Our target is oxepin-CoA hydrolase / 3-oxo-5,6-dehydrosuberyl-CoA semialdehyde dehydrogenase from Cyclobacteriaceae, or possibly one domain of it: MVLHASQLQDSLTILKSDSKPLFGKMTAQHMVEHLTITLKLSIGKIKYPTFTPSERALIAKNNLLFTELEMGKGMTPPNDTGELYPLKYPDLEKAKTAFLQAWDEYIAYYEKNEGASEVHPRFGHLNKDEWSRFHFKHFMHHFKQFGVWLSDAKG

We start from this 93-residue minibinder: SAIIALLALLLYYIFADGPDDSVSIEPIDNGEKFKITINNENGKTTKVYTQDELIKFVKEASPEKVKEMVSSSEFQEMMDESGESVDDYFDFN

Predicted complex (target, then binder):
Amino acid sequence: MVLHASQLQDSLTILKSDSKPLFGKMTAQHMVEHLTITLKLSIGKIKYPTFTPSERALIAKNNLLFTELEMGKGMTPPNDTGELYPLKYPDLEKAKTAFLQAWDEYIAYYEKNEGASEVHPRFGHLNKDEWSRFHFKHFMHHFKQFGVWLSDAKG
Amino acid sequence: SAIIALLALLLYYIFADGPDDSVSIEPIDNGEKFKITINNENGKTTKVYTQDELIKFVKEASPEKVKEMVSSSEFQEMMDESGESVDDYFDFN
Repeated sequence: MVLHASQLQDSLTILKSDSKPLFGKMTAQHMVEHLTITLKLSIGKIKYPTFTPSERALIAKNNLLFTELEMGKGMTPPNDTGELYPLKYPDLEKAKTAFLQAWDEYIAYYEKNEGASEVHPRFGHLNKDEWSRFHFKHFMHHFKQFGVWLSDAKG
Repeated sequence: SAIIALLALLLYYIFADGPDDSVSIEPIDNGEKFKITINNENGKTTKVYTQDELIKFVKEASPEKVKEMVSSSEFQEMMDESGESVDDYFDFN
């Protein structure tokens, strides 16, 4: 389960500002910014406090990270009411640039800090391997959401 | 909790614009207070707030971003799943 920057770049090249999701109500830019937030969580740029996950959360973590289970719509917020959450960047191209920079920082962070862990707000502390598994499942889900998942990465 | 996740996202949206910027929220005093660290173009600051002080701080820092975040369907879904209400924290009932 290995993602490379070139695969992410290829998928992002296909993604347009007016691309429509196959499910849910995210815009293309909301999706890219959502993934960027998760990358920033995984390297402590948004630092969530340590907590003890519930037994249910730990079961969900194990199923998502250590089985063939794909992320389902229940793992991302369903958005069928009200307004979408706010955007941080002025346009999709700026959001793509921020995403790719966050990806490069994520790779560098865990190469420099192989023993690090950072807190996922639902699952608690994740280490390097667990964050790598999470991002693979999460990126695949959202790129499939927009029909831009170009290949199965072999891990 | 949902309110901690909301506050972390609000701190990020309000204060962390650059790629090197970071925010953290750490409960202290058995969850009665929060140590907030913001590292951005204005430097690194660390300050301790009660929950009410922190809510007031983010509302005063950017009323527009707080309104957008709390009215978003993603945030409302997160609060509903936790069994909490936005009004318990932001309307100061």

Nothing here has been tested at the bench; every structure and every effect on binding is a model's prediction.

The site consists mostly of target loops, with some help from helices. The binder's first helix lays Ile4 against target Tyr48 and Pro49, and Leu9, Tyr12 and Tyr13 against target Ile37. Beside that helix, the binder's first strand pairs backbone to backbone with target Lys45 and Lys47. Target Lys88 forms hydrogen bonds with the binder's backbone around the end of the first helix, and a salt bridge with binder Asp17. Farther along, the binder's third helix and the loop after it meet target Tyr85 and Pro86.

Each variant is built on the best design so far and compared with it. We call that design the reference, and for now it is the starting sequence.

Once S73P is made, the predicted interaction with the target is severely undermined. Binder Ser73, in the fourth helix, only grazes target Thr81 and Gly82, and the proline makes no lasting contact. Yet the binder shifts, and its Tyr12 loses a backbone hydrogen bond to target Lys88. Proline restricts the backbone and lacks an amide hydrogen, so a local distortion may be spreading across the interface.

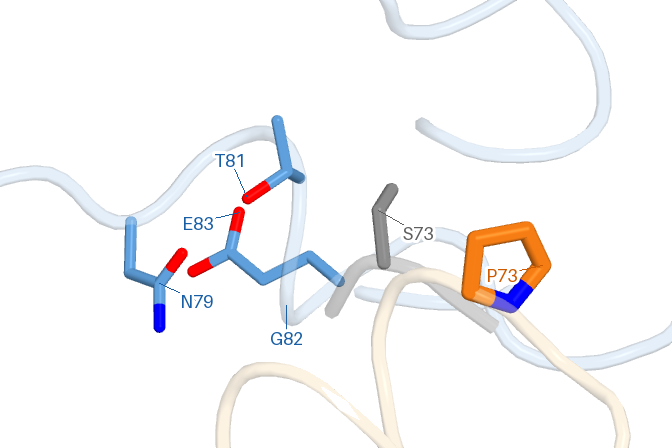
S73P near target Thr81, Gly82 and Glu83, with the old side chain in gray, the new one in orange and target residues in blue. Each close-up shows one of several predicted models, with close polar atoms joined by dashes; a bond that most other predictions lack is treated as absent in the text.

Variant A8F/S22E, modelled against the target, shows a large loss in affinity. In the reference, Ala8 on the first helix brushes target Ile46, and Ser22 on the first strand rests against target Lys45. The variant cannot be placed reliably, so we have no new contacts to inspect. The phenyl ring may be too bulky, or the glutamate may disturb the paired strand, but we cannot separate the two substitutions.

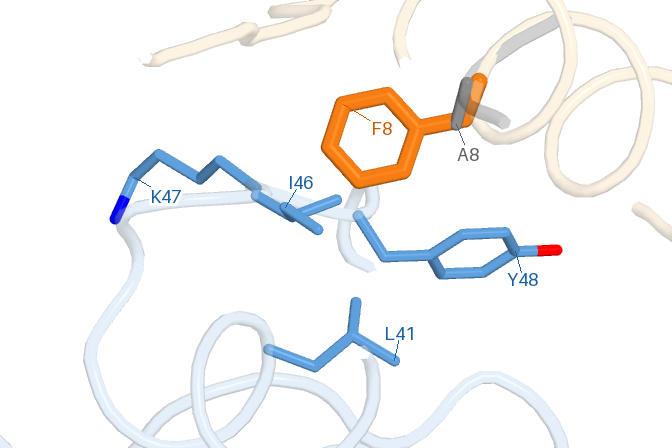
A8F beside target Leu41, Ile46, Lys47 and Tyr48.

The predicted consequence of Y12A/P19E is greatly weakened binding. Binder Tyr12 nestles among target Ile37, Lys40, Ile46 and Lys88, while binder Pro19, in a loop, touches target Gln101. Again, no dependable arrangement emerges for the variant. Alanine removes a broad aromatic surface, and glutamate both frees the loop and adds negative charge near target Glu105. Either could be responsible.

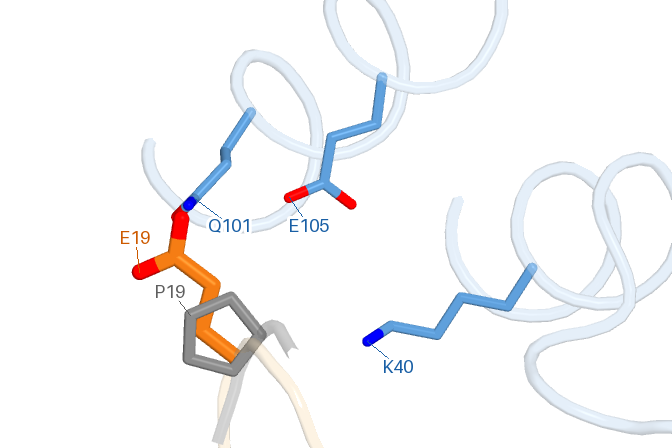
P19E, with the variant overlaid on the reference pose, near target Lys40, Gln101 and Glu105.

Grafting I4V onto the reference is predicted to loosen its grip on the target. Valine meets the same target residues from the first helix as isoleucine does, Tyr48 and Pro49, although the binder moves. The contacts alone do not explain the loss. Perhaps the shorter side chain fits less snugly against those rings.

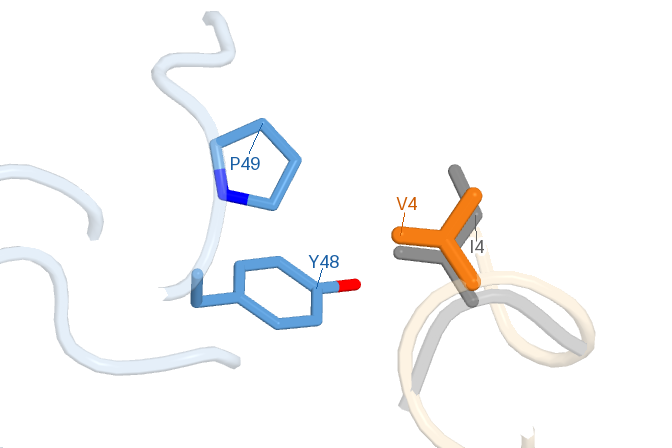
I4V against target Tyr48 and Pro49.

With E26M/E74D in place, the computed interaction is undermined. Neither original glutamate has a persistent partner on the target. Binder Met26, on the first strand, now reaches target Pro49, and binder Phe75 picks up target Tyr85. However, Asp74 in the fourth helix sits against target Glu83. Repulsion between those carboxylates may outweigh the added packing, though neither substitution is tested alone.

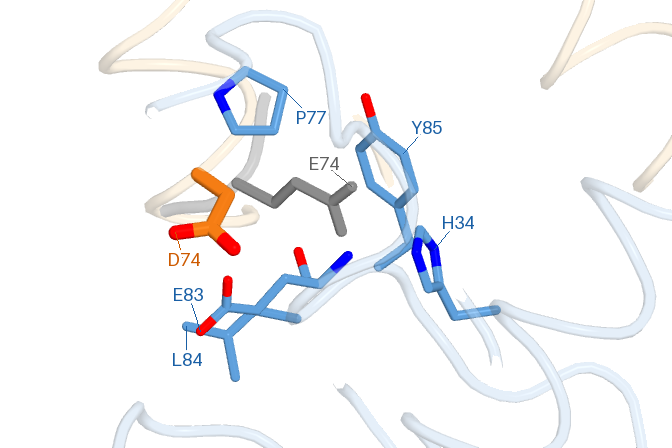
E74D near target Glu83, Leu84 and Tyr85.

For variant Y13F, we find essentially no change in predicted affinity, and the reference stays. Removing the hydroxyl from this first-helix residue removes its hydrogen bond to the backbone of target Pro86. The binder shifts, but the ring still meets target Ile37 and Pro86 and adds Tyr85 and Lys88, while the backbone bond to Lys88 survives. The hydroxyl appears dispensable, perhaps because the new packing compensates.

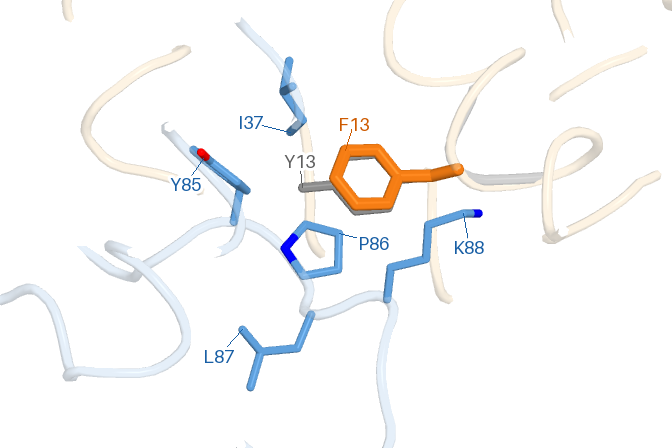
Y13F among target Ile37, Tyr85, Pro86 and Lys88.

The expected consequence of M69L is preserved binding. On the third helix, methionine lies against target Pro86, whereas leucine lies against neighbouring Tyr85. This looks like an even trade of hydrophobic contacts, and the substitution is not carried forward.

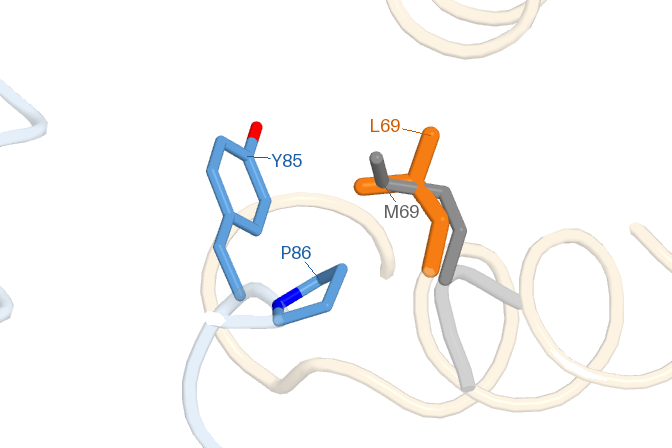
M69L beside target Tyr85 and Pro86.

Adding Y13W/E77K to the reference sharply loosens its modelled grip. Binder Trp13 touches target Pro86 and Lys88 and retains the backbone bond to Lys88, but loses both the contact with target Ile37 and the hydrogen bond to Pro86. In the fourth helix, Lys77 merely skims target Thr81, where glutamate had no regular contact. Since phenylalanine gives up the same hydrogen bond without penalty, losing Ile37 is the likelier problem at position 13. The charge reversal at 77 may also contribute.

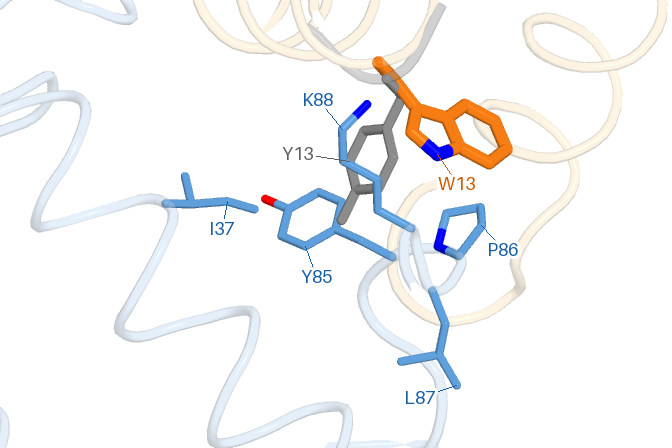
Y13W with target Ile37, Tyr85, Pro86 and Lys88.

Once D17G is made, the predicted interaction is weakened. The loop aspartate forms a salt bridge with target Lys88, which glycine scarcely reaches. The binder also repositions, and its Tyr13 loses the backbone hydrogen bond to that lysine. The carboxylate plausibly helps hold Lys88 among its backbone partners, and glycine may make the loop too flexible as well.

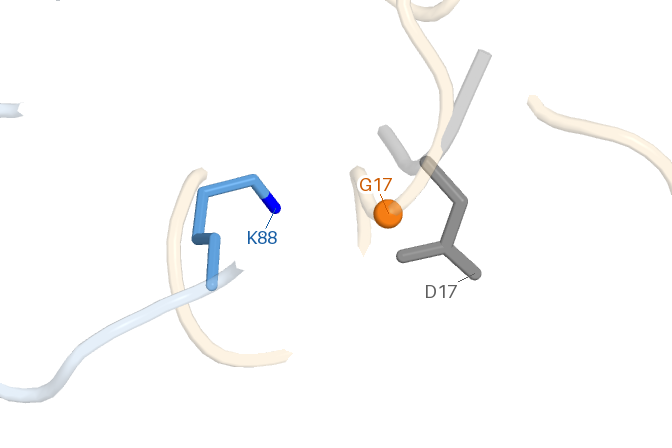
D17G next to target Lys88.

Variant A8L/I25M, assessed against the target, gives a large gain in predicted affinity and becomes the reference. Where binder Ala8 hardly reached target Ile46, leucine lies across Ile46, Lys47 and Tyr48. On the first strand, Met25 keeps the backbone pairing with target Lys47 and adds contact with target Pro49. Binder Phe34 also meets that proline, while binder Pro19 leaves target Gln101. Fuller hydrophobic coverage of this target loop probably explains the gain, but this variant alone cannot divide the credit.

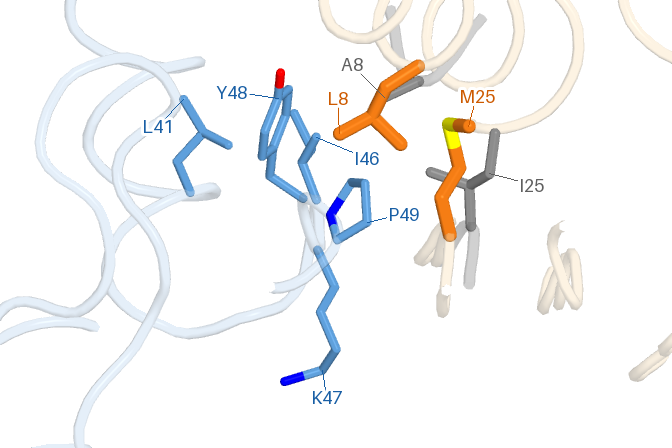
A8L and I25M along target Ile46, Lys47, Tyr48 and Pro49.

The computed consequence of S71F is binding much like that of the reference, which stays as it is. There, Ser71 in the third helix touches target Glu83 and shares a backbone hydrogen bond with it. Phenylalanine gives up both interactions, while binder Pro19 regains target Gln101. The contacts of Ser71 seem either minor or readily offset.

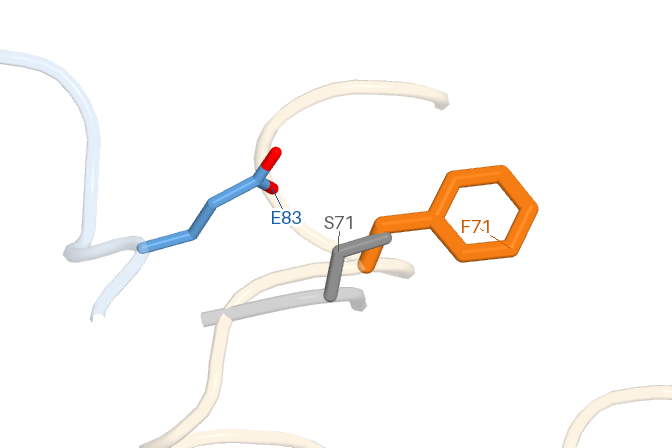
S71F near target Glu83.

Grafting A16Y onto the reference leaves its predicted grip about the same, so alanine remains. This loop position keeps its backbone bond to target Lys88, and the new ring lies against target Lys40, Lys45 and Lys88. Elsewhere, binder Glu74 meets target Leu84, and binder Asp20 is no longer close to the like charge of target Glu105. But binder Tyr12 loses target Lys40, so the new tyrosine may partly be taking over surface that was already covered.

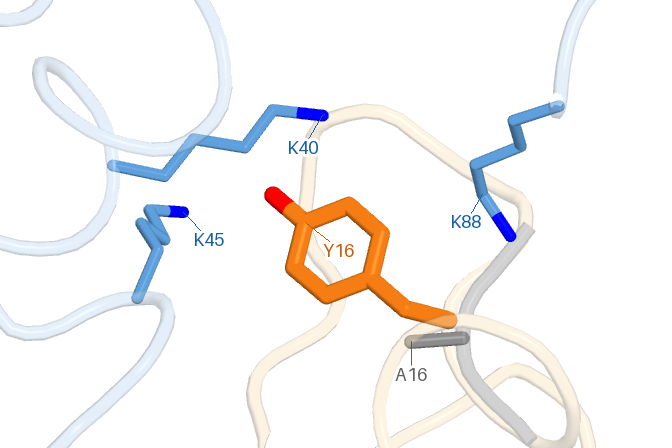
A16Y among target Lys40, Lys45 and Lys88.

Once E68Q is made, the modelled interaction is strengthened, and this variant becomes the reference. Glu68, on the third helix, has only glancing contact with target Glu83, Leu84 and Pro86. Glutamine forms a hydrogen bond to the backbone of Leu84 and settles against Pro86, while binder Leu9 gains contact with target Ile37. The likely advantage is that an amide can donate a hydrogen bond and brings no negative charge toward Glu83.

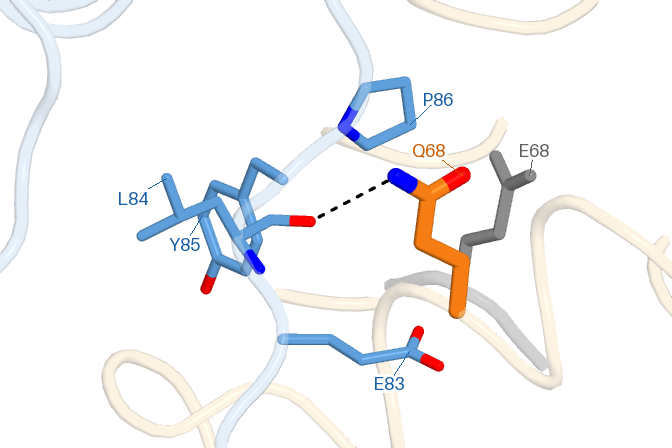
E68Q beside target Glu83, Leu84, Tyr85 and Pro86.

Variant M25I, which restores the original strand residue, shows no appreciable change in computed affinity, and the reference keeps methionine. Isoleucine here maintains both the backbone pairing with target Lys47 and the contact with target Pro49. Binder Phe34 leaves that proline, while binder Lys65, Gln68 and Ser71 pick up target Pro86, Glu83 and Thr81, respectively. Because methionine can go without an evident cost, we can infer that A8L supplies most of the earlier paired gain.

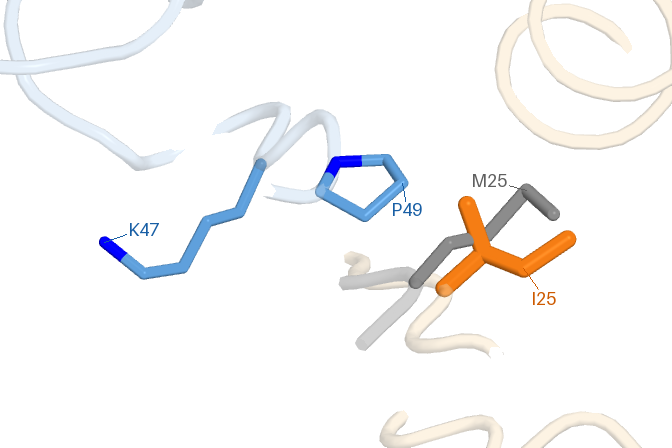
M25I against target Lys47 and Pro49.

The predicted consequence of S1A/S73V is preserved binding, and neither substitution is kept. At the binder's amino terminus, alanine makes the same backbone hydrogen bond to target Tyr48 as serine. In the fourth helix, Ser73 now pairs with the backbone of target Glu83, and valine does likewise. Both contacts use the binder's main chain, which probably explains the tolerance. It also suggests that the trouble with S73P comes from proline itself, although that variant has a different reference.

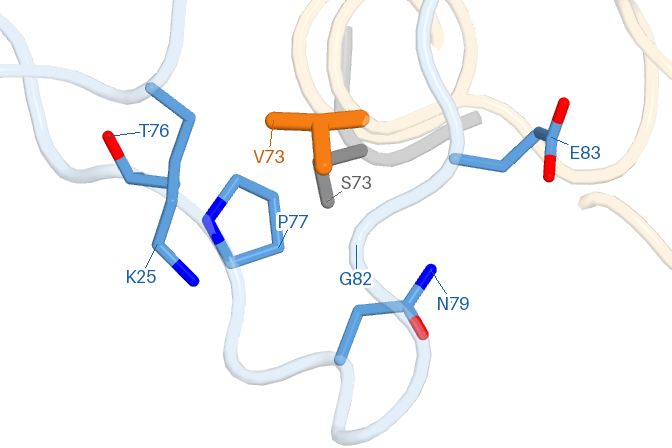
S73V near target Thr76, Pro77, Gly82 and Glu83.

The best design overall carries A8L/I25M/E68Q. Its interface is modelled with confidence, and it is predicted to bind far better than the starting design: SAIIALLLLLLYYIFADGPDDSVSMEPIDNGEKFKITINNENGKTTKVYTQDELIKFVKEASPEKVKQMVSSSEFQEMMDESGESVDDYFDFN

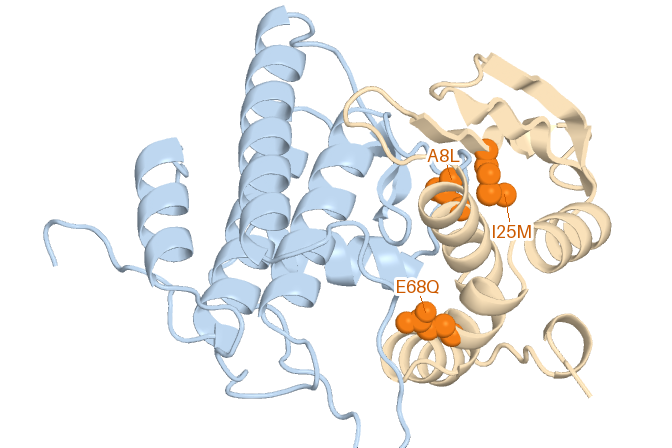
The whole final complex, with the target in pale blue, the binder in pale orange and the side chains that differ from the start as orange spheres.

So what does this target want from a binder? The predictions favor hydrophobic coverage of the target loop from Ile46 to Pro49, alongside backbone pairing through binder positions 23 and 25. That means leucine at binder position 8, isoleucine over valine at 4, and either methionine or isoleucine at 25. Around target Ile37 and Lys88, they favor keeping binder Tyr12, tyrosine or phenylalanine at 13, and the salt bridge from Asp17. Facing target Glu83 to Pro86, they prefer neutral glutamine to glutamate at binder position 68, and accept methionine or leucine at 69.

Extra aromatic bulk at binder positions 16 and 71 brings no predicted benefit, and proline at 73 and glycine at 17 are best avoided. Phenylalanine at 8, alanine at 12, tryptophan at 13 and aspartate at 74 also deserve caution, though each appears only together with another substitution. Above all, the predictions reward well-fitted packing and compatible polar groups that leave the strand pairing and the hold on target Lys88 intact.